Nanobody substitutions at a predicted interface with the pilus assembly protein PilP

The starting design was a 118-residue nanobody (VHH), modelled lying across strands and neighbouring loops of PilP from Rhodobacterales, possibly just one domain of that protein. All structures and outcomes here were computed, and none was confirmed by experiment.

Target sequence: MTVESEPMTDETNPEVAATEAGKADLGETLLLGLIDAPDGPRAMLRFTDGDIETVAPGTYTREGEVVAIDETQVVIARGDGALVLKMPTG

Starting binder sequence: QVQLVESGGGLVQPGGSLRLSCAASGFTLGSYYVNWYRQVPGQGLEWVTSISTSGRTSYADSVKGRFTVSRDNPKSTVSLQMNSLKPEDTGVYYCMAVNLDDTPIMHWGQGTQVTVSS

Predicted complex (target, then binder):
């Protein structure tokens, strides 16, 4: 069985599909990219519904307000906490 | 005890300047990402500017070219220089510090009043 955590595809077809079933219901927003724009940092996010948006500090999103964008992560403030988004490993 | 305290607010005429300060007590601002917000009468909280731990800055379009945010990490302070002030800049200004960690800690100041009026 080839694991998708590497660049290669899983050679064991049915088991790969079953293994990734949990990822099809991703309940979390992902940080896709960090952009160093001339007038400040930007981040590209993919929300839980699949929508993709480029945001800046101070942007309000369905996840909350973007309160920090640095070189490695984005922090979104919510009513009862914070959501920390880091670039995917690998 | 841990506090974040704004100072430097006051009454100023249109076209004037103010310099706000945000100082940490009980912790060190050097590892914190810092935002400035303002609450304009009758409105919600509005993001104004940010400064990263490395000094990268961002500004709202309404203040670009007039406001400058800076940090002095040895003194554990962040400053907001506000020039060419307009009546629409009137509000309570808050600093907020975010520790960029796996479990972010956010500290809010209590605010300082800025009034721009002839």
């Amino acid at each position: 069985m080839t694991v998708e955590s590497e660049p290669m595809t899983d050679e064991t077809n049915p088991e790969v599909a079953a293994t990734e079933a949990g990822k099809a219901d991703l309940g979390e927003t992902l940080l896709l990219g960090l952009i160093d724009a001339p007038d400040g940092p930007r981040a590209m996010l993919r929300f839980t519904d699949g929508d993709i948006e480029t945001v800046a500090p101070g942007t309000y999103t369905r996840e909350g307000e973007v309160v920090a964008i640095d070189e490695t992560q984005v922090v979104i403030a919510r009513g009862d906490g914070a959501l920390v988004l880091k670039m995917p490993t690998g | 005890q841990v506090q974040l305290v704004e100072s430097g607010g006051g009454l100023v005429q249109p076209g004037g300047s103010l310099r706000l300060s945000c100082a940490a007590s009980g912790f060190t601002l050097g590892s914190y990402y810092v935002n400035w917000y303002r609450q304009v009468p009758g409105q919600g909280l509005e993001w104004v500017t940010s400064i990263s731990t490395s000094g990268r800055t961002s500004y709202a379009d309404s203040v670009k070219g007039r406001f400058t945010v800076s940090r002095d990490n040895p003194k554990s302070t962040v400053s907001l220089q506000m020039n060419s002030l307009k009546p629409e800049d009137t509000g309570v200004y808050y600093c907020m510090a975010v520790n960029l960690d796996d479990t972010p800690i956010m500290h809010w100041g209590q605010g300082t009043q800025v009034t721009v009026s002839s």

Numbering runs sequentially along each chain, with no antibody scheme. The binder's CDR1 met the target's Val67 to Ile69, while CDR2 reached Asp36, Pro41 and Glu71. CDR3 covered the target's Val67, Val75, Ala77, Ala82 and Val84 and touched Asp70 and Lys86. From the framework, Tyr37 hydrogen-bonded to the target's Glu65, Trp47 rested on its Pro57 and Gly58, and Lys64 paired with its Asp39.

Each candidate was made from, and compared with, the best design so far, called the incumbent. All substitutions were in the binder.

1. The first candidate combined S58Y in CDR2 with L100N in CDR3. Ser58 had only grazed the target's Asp39 to Pro41 and Pro57, and Leu100 had rested against its Asp70. The variant was predicted to be a severely compromised binder, so the starting design stayed. No reliable pose emerged. Tyrosine may have crowded the target's loops, or asparagine may have given up useful nonpolar contact.

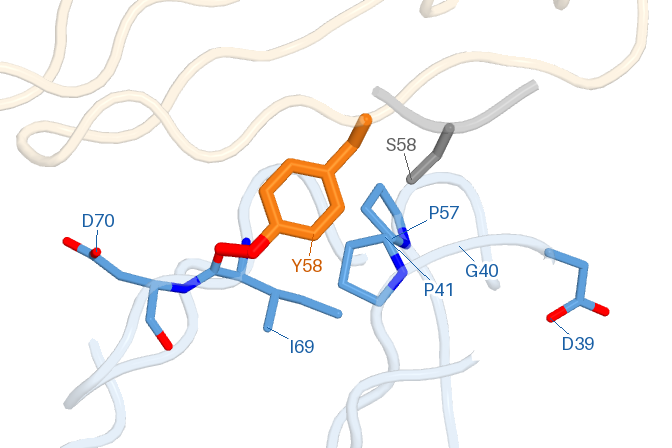
S58Y near the target's Asp39, Gly40, Pro41 and Pro57, with the old side chain gray, the new one orange and target residues blue. Throughout, dashed lines are the polar contacts of just the one model drawn; the text goes by what most predictions agree on, which may be fewer bonds.

2. Y33D replaced a CDR1 ring that lay over the target's Val67, Ala68 and Ile69 and hydrogen-bonded to the Ile69 backbone. The prediction was a large regression from the incumbent. The model could not place this binder with confidence. Aspartate probably both uncovered the hydrophobic patch and put a charge where it would be costly to bury.

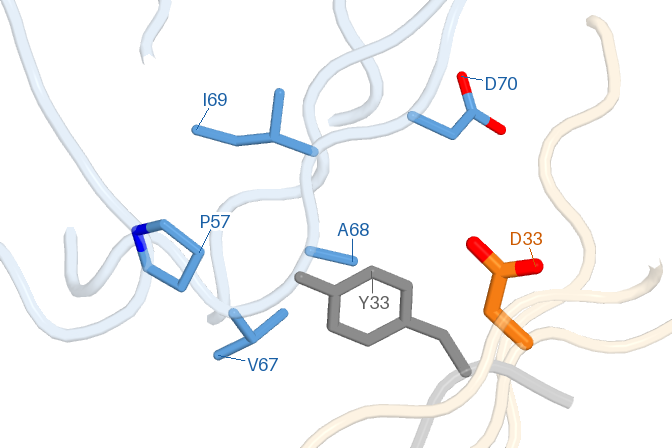
Y33D beside the target's Val67, Ala68 and Ile69.

3. N35Y in CDR1 came with M106F in CDR3. Asn35 had hydrogen-bonded to the backbone of the target's Val67, and Met106 had touched its Ala77. The model suggested that the pair greatly hindered recognition, and it was dropped. No dependable complex was found. A tyrosine could hardly make asparagine's short-range bond, although this candidate alone could not separate the substitutions.

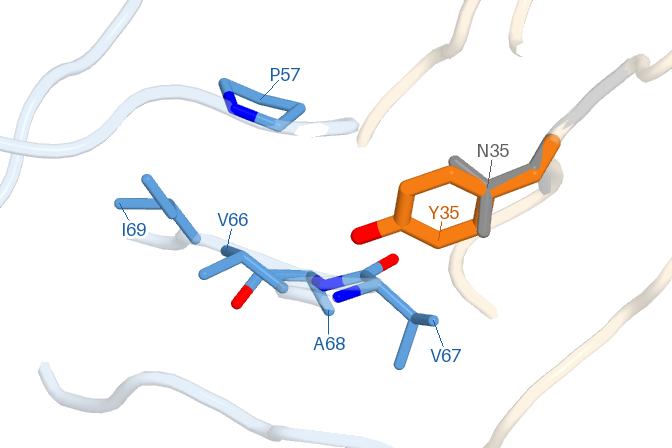
N35Y, laid onto the incumbent's pose, near the target's Val66, Val67 and Ala68.

4. Y33W enlarged the ring over the target's Val67 to Ile69, and M106E put an acid in place of the methionine on its Ala77. This variant was predicted to bind far more poorly and was discarded. Its pose was uncertain. The indole may have been too bulky, the glutamate may have been unwelcome on a nonpolar surface, or both.

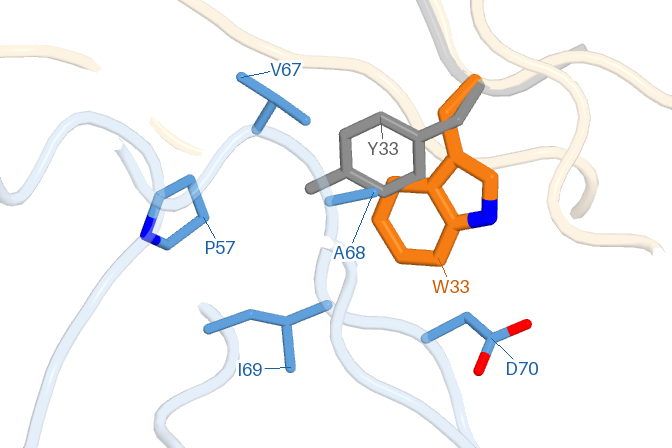
Y33W, laid onto the incumbent's pose, by the target's Pro57 and Val67 to Ile69.

5. Y33F removed the hydroxyl from the ring on the target's Val67 to Ile69, while N99T changed a CDR3 residue with no consistent target contact. The prediction was an improvement, and this became the incumbent. Phe33 lacked the bond to the target's Ile69 backbone but kept the nonpolar contacts and added Pro57. Thr99 just brushed the target's Val75. Elsewhere, Leu100 reached the target's Gln73, and Arg56 lost its salt bridge to the target's Glu71. A plain ring may have settled better into the patch, but the credit belonged to the pair.

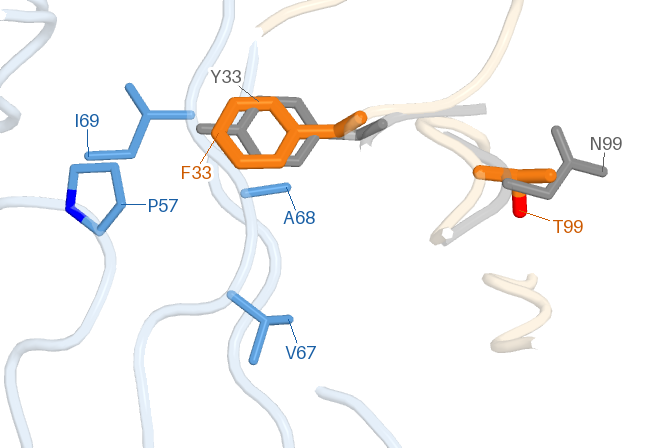
Y33F and N99T, shown with the target's Pro57, Val67, Ala68 and Ile69.

6. R56Q and D102F each removed a charge. Arg56 had formed a salt bridge with the target's Asp36 and a hydrogen bond to its Ala37 backbone, and Asp102 had paired with its Lys86. The model suggested that these substitutions hindered recognition, so neither was kept. Gln56 still hydrogen-bonded to Asp36 and leaned on Pro41, while Phe102 hardly reached Lys86. New contacts from the binder's Val98 to the target's Ala68 and Val75 apparently did not make up for the lost ion pairs.

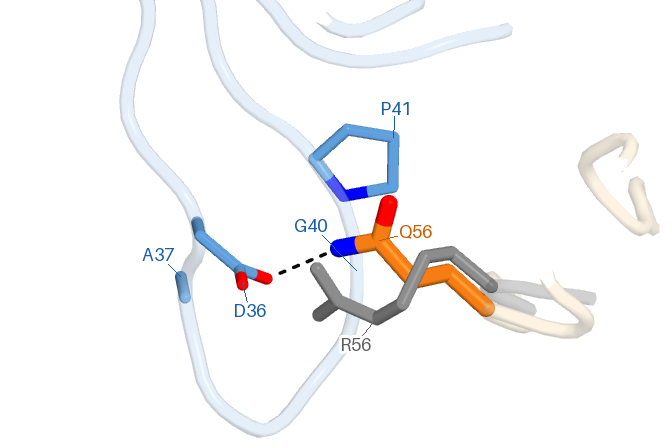
R56Q by the target's Asp36, Ala37, Gly40 and Pro41.

7. P104A and M106H both altered CDR3, where Pro104 had sat on the target's Val75, Ala82 and Val84, and Met106 on its Ala77. The variant was modelled as a badly compromised binder and was set aside. It had no trustworthy pose. Alanine offers less surface and less loop rigidity than proline, and histidine is more polar than methionine, so either could have loosened this hydrophobic contact.

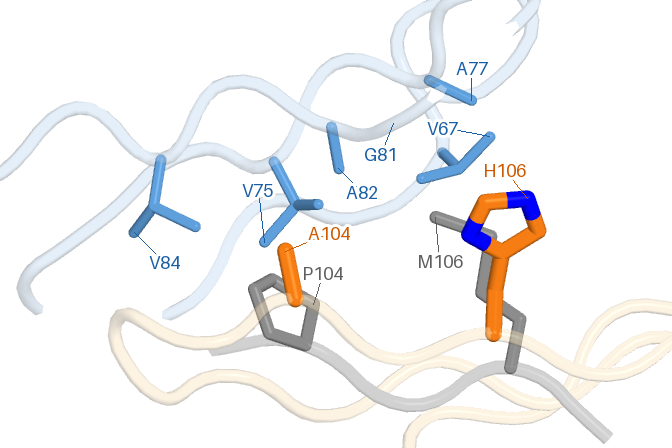
P104A and M106H over the target's Val75, Ala77, Ala82 and Val84.

8. D101T changed a CDR3 aspartate that only skimmed the target's Gln73 and Val84. The computed result was an improvement, and it took over as the incumbent. Thr101 made the same faint contacts, which did not explain the gain. Its neighbour Leu100, however, gained a backbone hydrogen bond to the target's Gln73 and contact with Val75. Removing the charge or adding a branched side chain may have let the loop seat more closely.

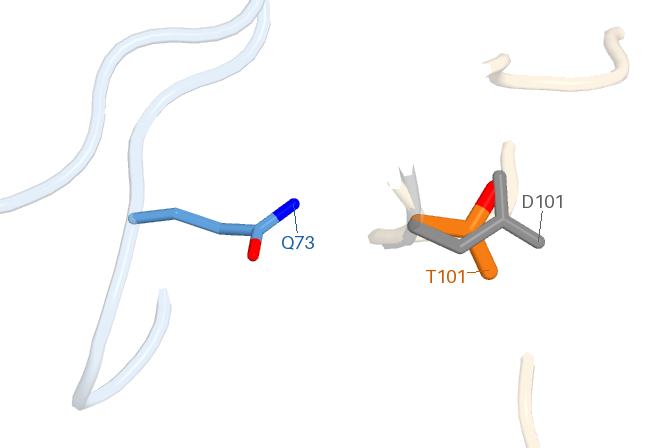
D101T next to the target's Gln73.

9. F33Y restored the hydroxyl to the ring covering the target's Pro57 and Val67 to Ile69, and S58D replaced the serine skirting its Asp39 to Pro41 and Pro57. The model suggested that recognition suffered greatly, and the incumbent stood. Asp58 formed a salt bridge with the target's Arg42 and touched Pro57, but Tyr33 lost Pro57. The binder's Val98 also left the target's Val67, and Leu100 left Ala68 and Val75. The new ion pair seemed a poor trade for that nonpolar contact.

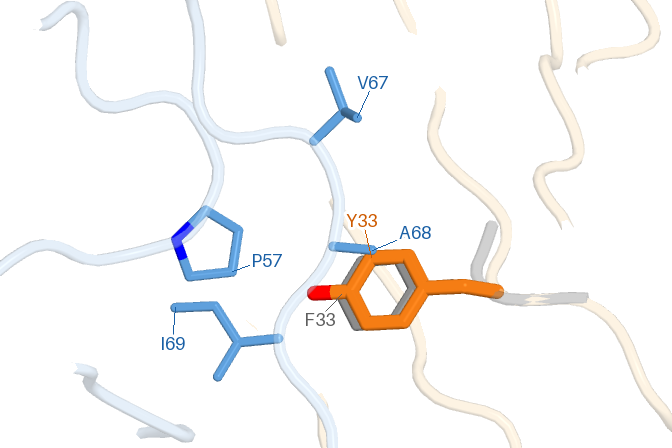
F33Y with the target's Pro57, Val67, Ala68 and Ile69.

10. S58R and L100Y enlarged two side chains. Ser58 had made only glancing contacts, whereas Leu100 by now nestled among the target's Ala68, Asp70, Gln73 and Val75, with its backbone bonded to Gln73. The variant was predicted to be a much poorer binder and was not retained. No convincing pose was obtained. Either side chain may have exceeded the space available.

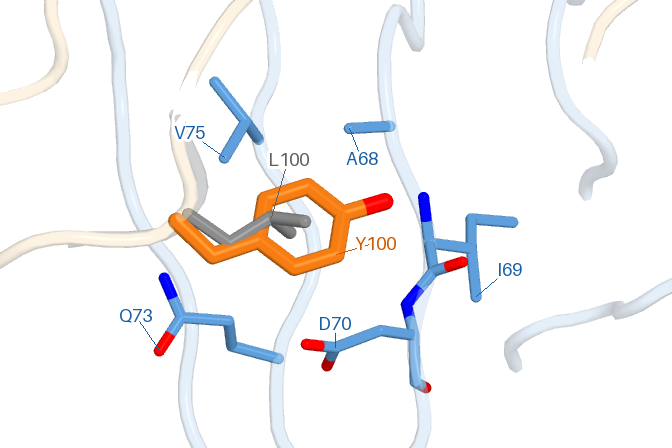
L100Y, laid onto the incumbent's pose, among the target's Ala68, Ile69, Asp70, Gln73 and Val75.

11. S54T in CDR2 was paired with M106F. Ser54 had hydrogen-bonded to the target's Glu71, and Met106 had touched its Ala77. The prediction was an improvement, making this the new incumbent. Thr54 retained only a slight touch on Glu71, but Phe106 spread across the target's Val67, Ala77 and Ala82, and Leu100 added Ile69. Wider hydrophobic coverage was the likely reason, though neither substitution was tested alone. In hindsight, N35Y looked the likelier problem in candidate 3.

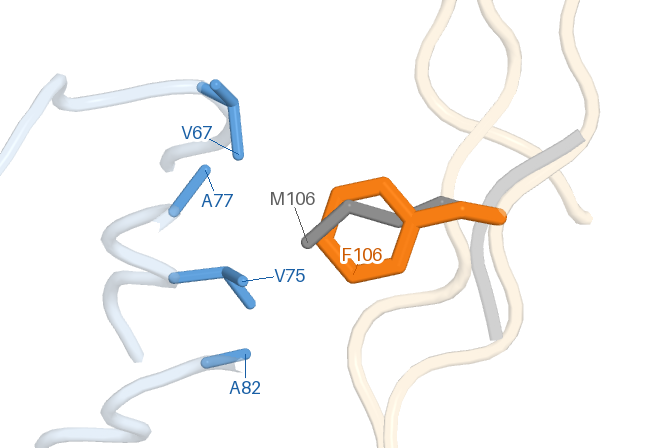
M106F over the target's Val67, Val75, Ala77 and Ala82.

12. S50I changed a CDR2 serine that lightly touched the target's Pro57. Alongside it, L100N replaced the leucine lodged among the target's Ala68, Ile69, Asp70, Gln73 and Val75. The model suggested a large loss of recognition, and both were dropped. The binder could not be confidently placed. Asparagine, as in candidate 1, probably suited this partly nonpolar niche poorly, although crowding by Ile50 could not be excluded.

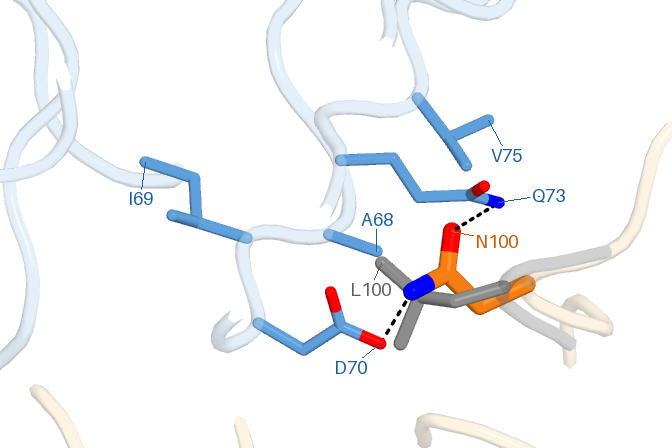
L100N among the target's Ala68, Ile69, Asp70, Gln73 and Val75.

13. N35R alone replaced the asparagine bonded to the backbone of the target's Val67. This variant was predicted to be severely compromised, leaving the incumbent in place. There was no reliable pose to inspect. Like tyrosine earlier, arginine was probably too large for a spot where a short amide reached the target's main chain.

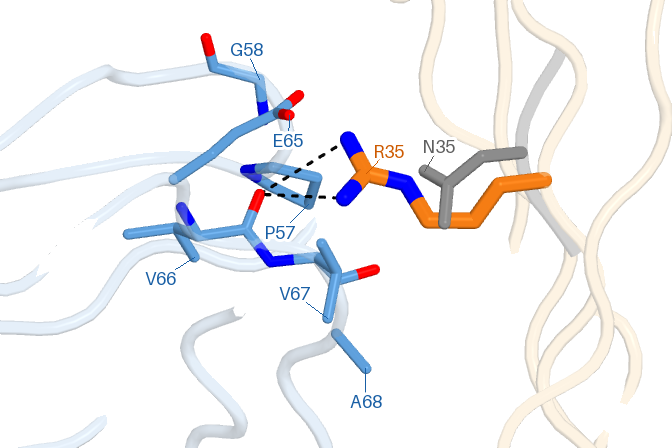
N35R near the target's Glu65, Val66, Val67 and Ala68.

14. L100R put a positive charge in place of the leucine touching the target's Ala68, Ile69, Asp70, Gln73 and Val75. The computed outcome was a large regression, and leucine stayed. Arg100 formed a salt bridge with the target's Asp70 and a hydrogen bond to Thr72, but gave up leucine's contacts with the nonpolar residues. The binder's Phe33 shifted from the target's Pro57 and Val67 toward Asp70, while Ser50 settled on Pro57. Exposed polar bonds apparently could not replace the hydrophobic fit.

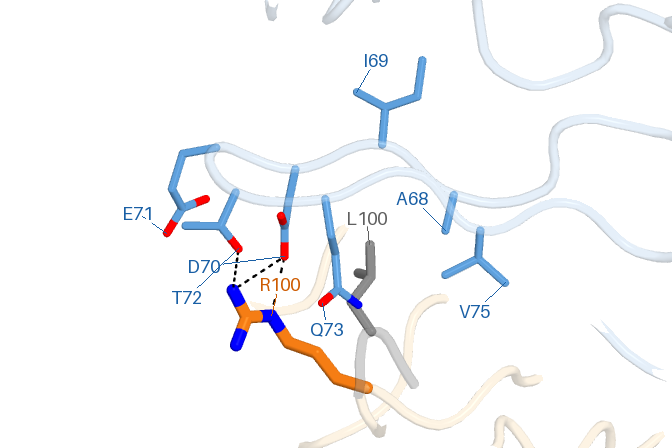
L100R by the target's Asp70, Thr72, Gln73 and Val75.

15. F33L replaced the ring on the target's Pro57 and Val67 to Ile69, and T99E replaced the threonine brushing its Val75. The model suggested that the pair strongly hindered recognition, so it was discarded. Leu33 kept only Ala68, and Glu99 found no stable partner. The binder's Leu100 lost the target's Ala68 and Ile69 and its bond to Gln73. Leucine was probably too small to span the patch, and the added acid may also have unsettled CDR3.

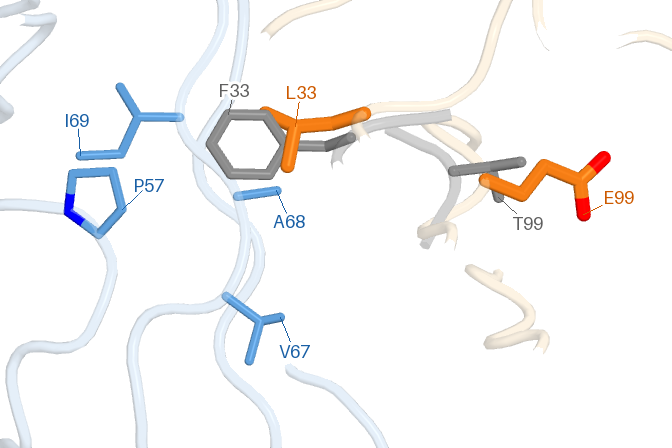
F33L and T99E, shown with the target's Pro57, Val67, Ala68 and Ile69.

16. F33Y returned, this time with R56M. Phe33 had covered the target's Pro57 and Val67 to Ile69, and Arg56 had bonded to its Asp36 and Ala37. The variant was predicted to be a weaker binder and was not kept. Tyr33 regained the Ile69 backbone bond but lost Pro57, Met56 lay against the target's Pro41 and Glu71, and Leu100 lost Ile69. The binder's Thr54 bonded to Glu71, and its Lys64 paired with the target's Asp39 while nearing the like-charged Arg42. As in candidate 6, losing the Asp36 salt bridge plausibly contributed.

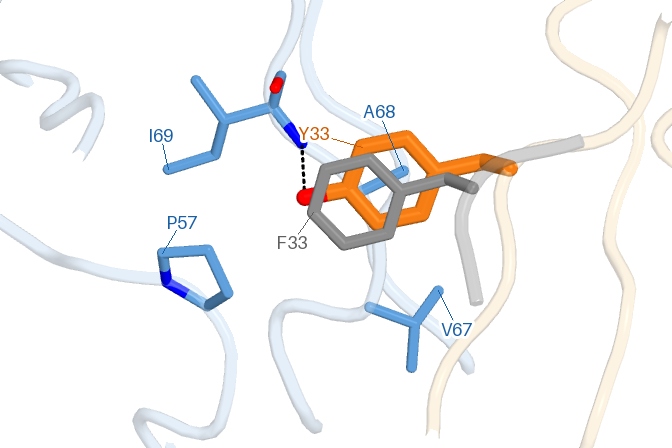
F33Y against the target's Pro57 and Val67 to Ile69.

17. N35R was combined with S58V. Asn35 had bonded to the target's Val67 backbone, and Ser58 now rested on its Pro57. The prediction was a large regression, and the incumbent remained. The pose was again unresolved. Since N35R had done as much alone, this said little about valine.

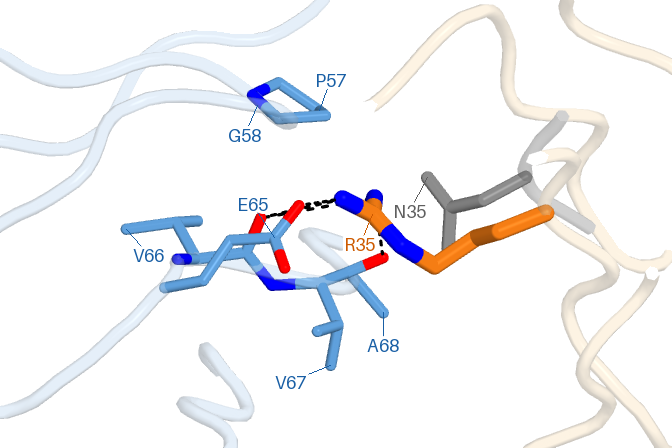
N35R beside the target's Pro57, Gly58 and Glu65 to Ala68.

The best design was candidate 11, carrying Y33F, S54T, N99T, D101T and M106F. It was predicted to bind far better than the start, with a confidently modelled interface.

Final binder sequence: QVQLVESGGGLVQPGGSLRLSCAASGFTLGSYFVNWYRQVPGQGLEWVTSISTTGRTSYADSVKGRFTVSRDNPKSTVSLQMNSLKPEDTGVYYCMAVTLTDTPIFHWGQGTQVTVSS

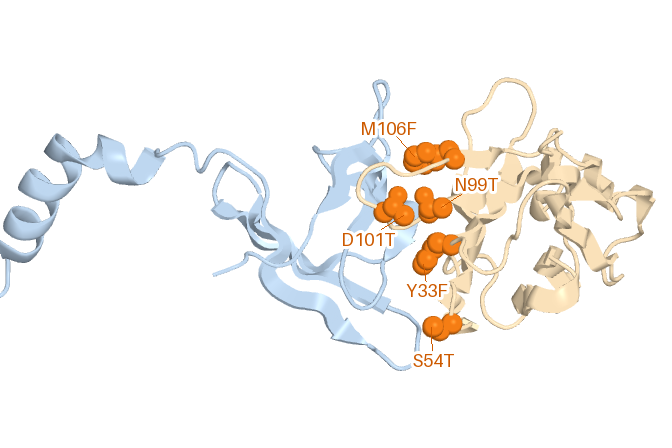
The whole final complex, with the target pale blue, the binder pale orange and side chains that differ from the start as orange spheres.

Overall, the predictions favored close nonpolar coverage of the target's strands. That meant phenylalanine at binder position 33 over Pro57 and Val67 to Ile69, leucine at 100 between Ala68, Ile69 and Val75, proline at 104 on Val75, Ala82 and Val84, and phenylalanine at 106 across Val67, Ala77 and Ala82. Threonine was preferred to aspartate at 101, apparently for its effect on the loop.

Among polar contacts, they favored a compact asparagine at 35 for the target's Val67 backbone, arginine at 56 for Asp36, and aspartate at 102 for Lys86, though the last two were changed only in combinations. The binder's Tyr37, Trp47 and Met96 stayed in contact but were never varied.

The predictions argued against bulk at 35 and against charged or polar replacements on the hydrophobic patch. Every candidate that replaced Ser58 also fared poorly, though always with a second substitution. New salt bridges did not pay when nonpolar contact was lost along with them.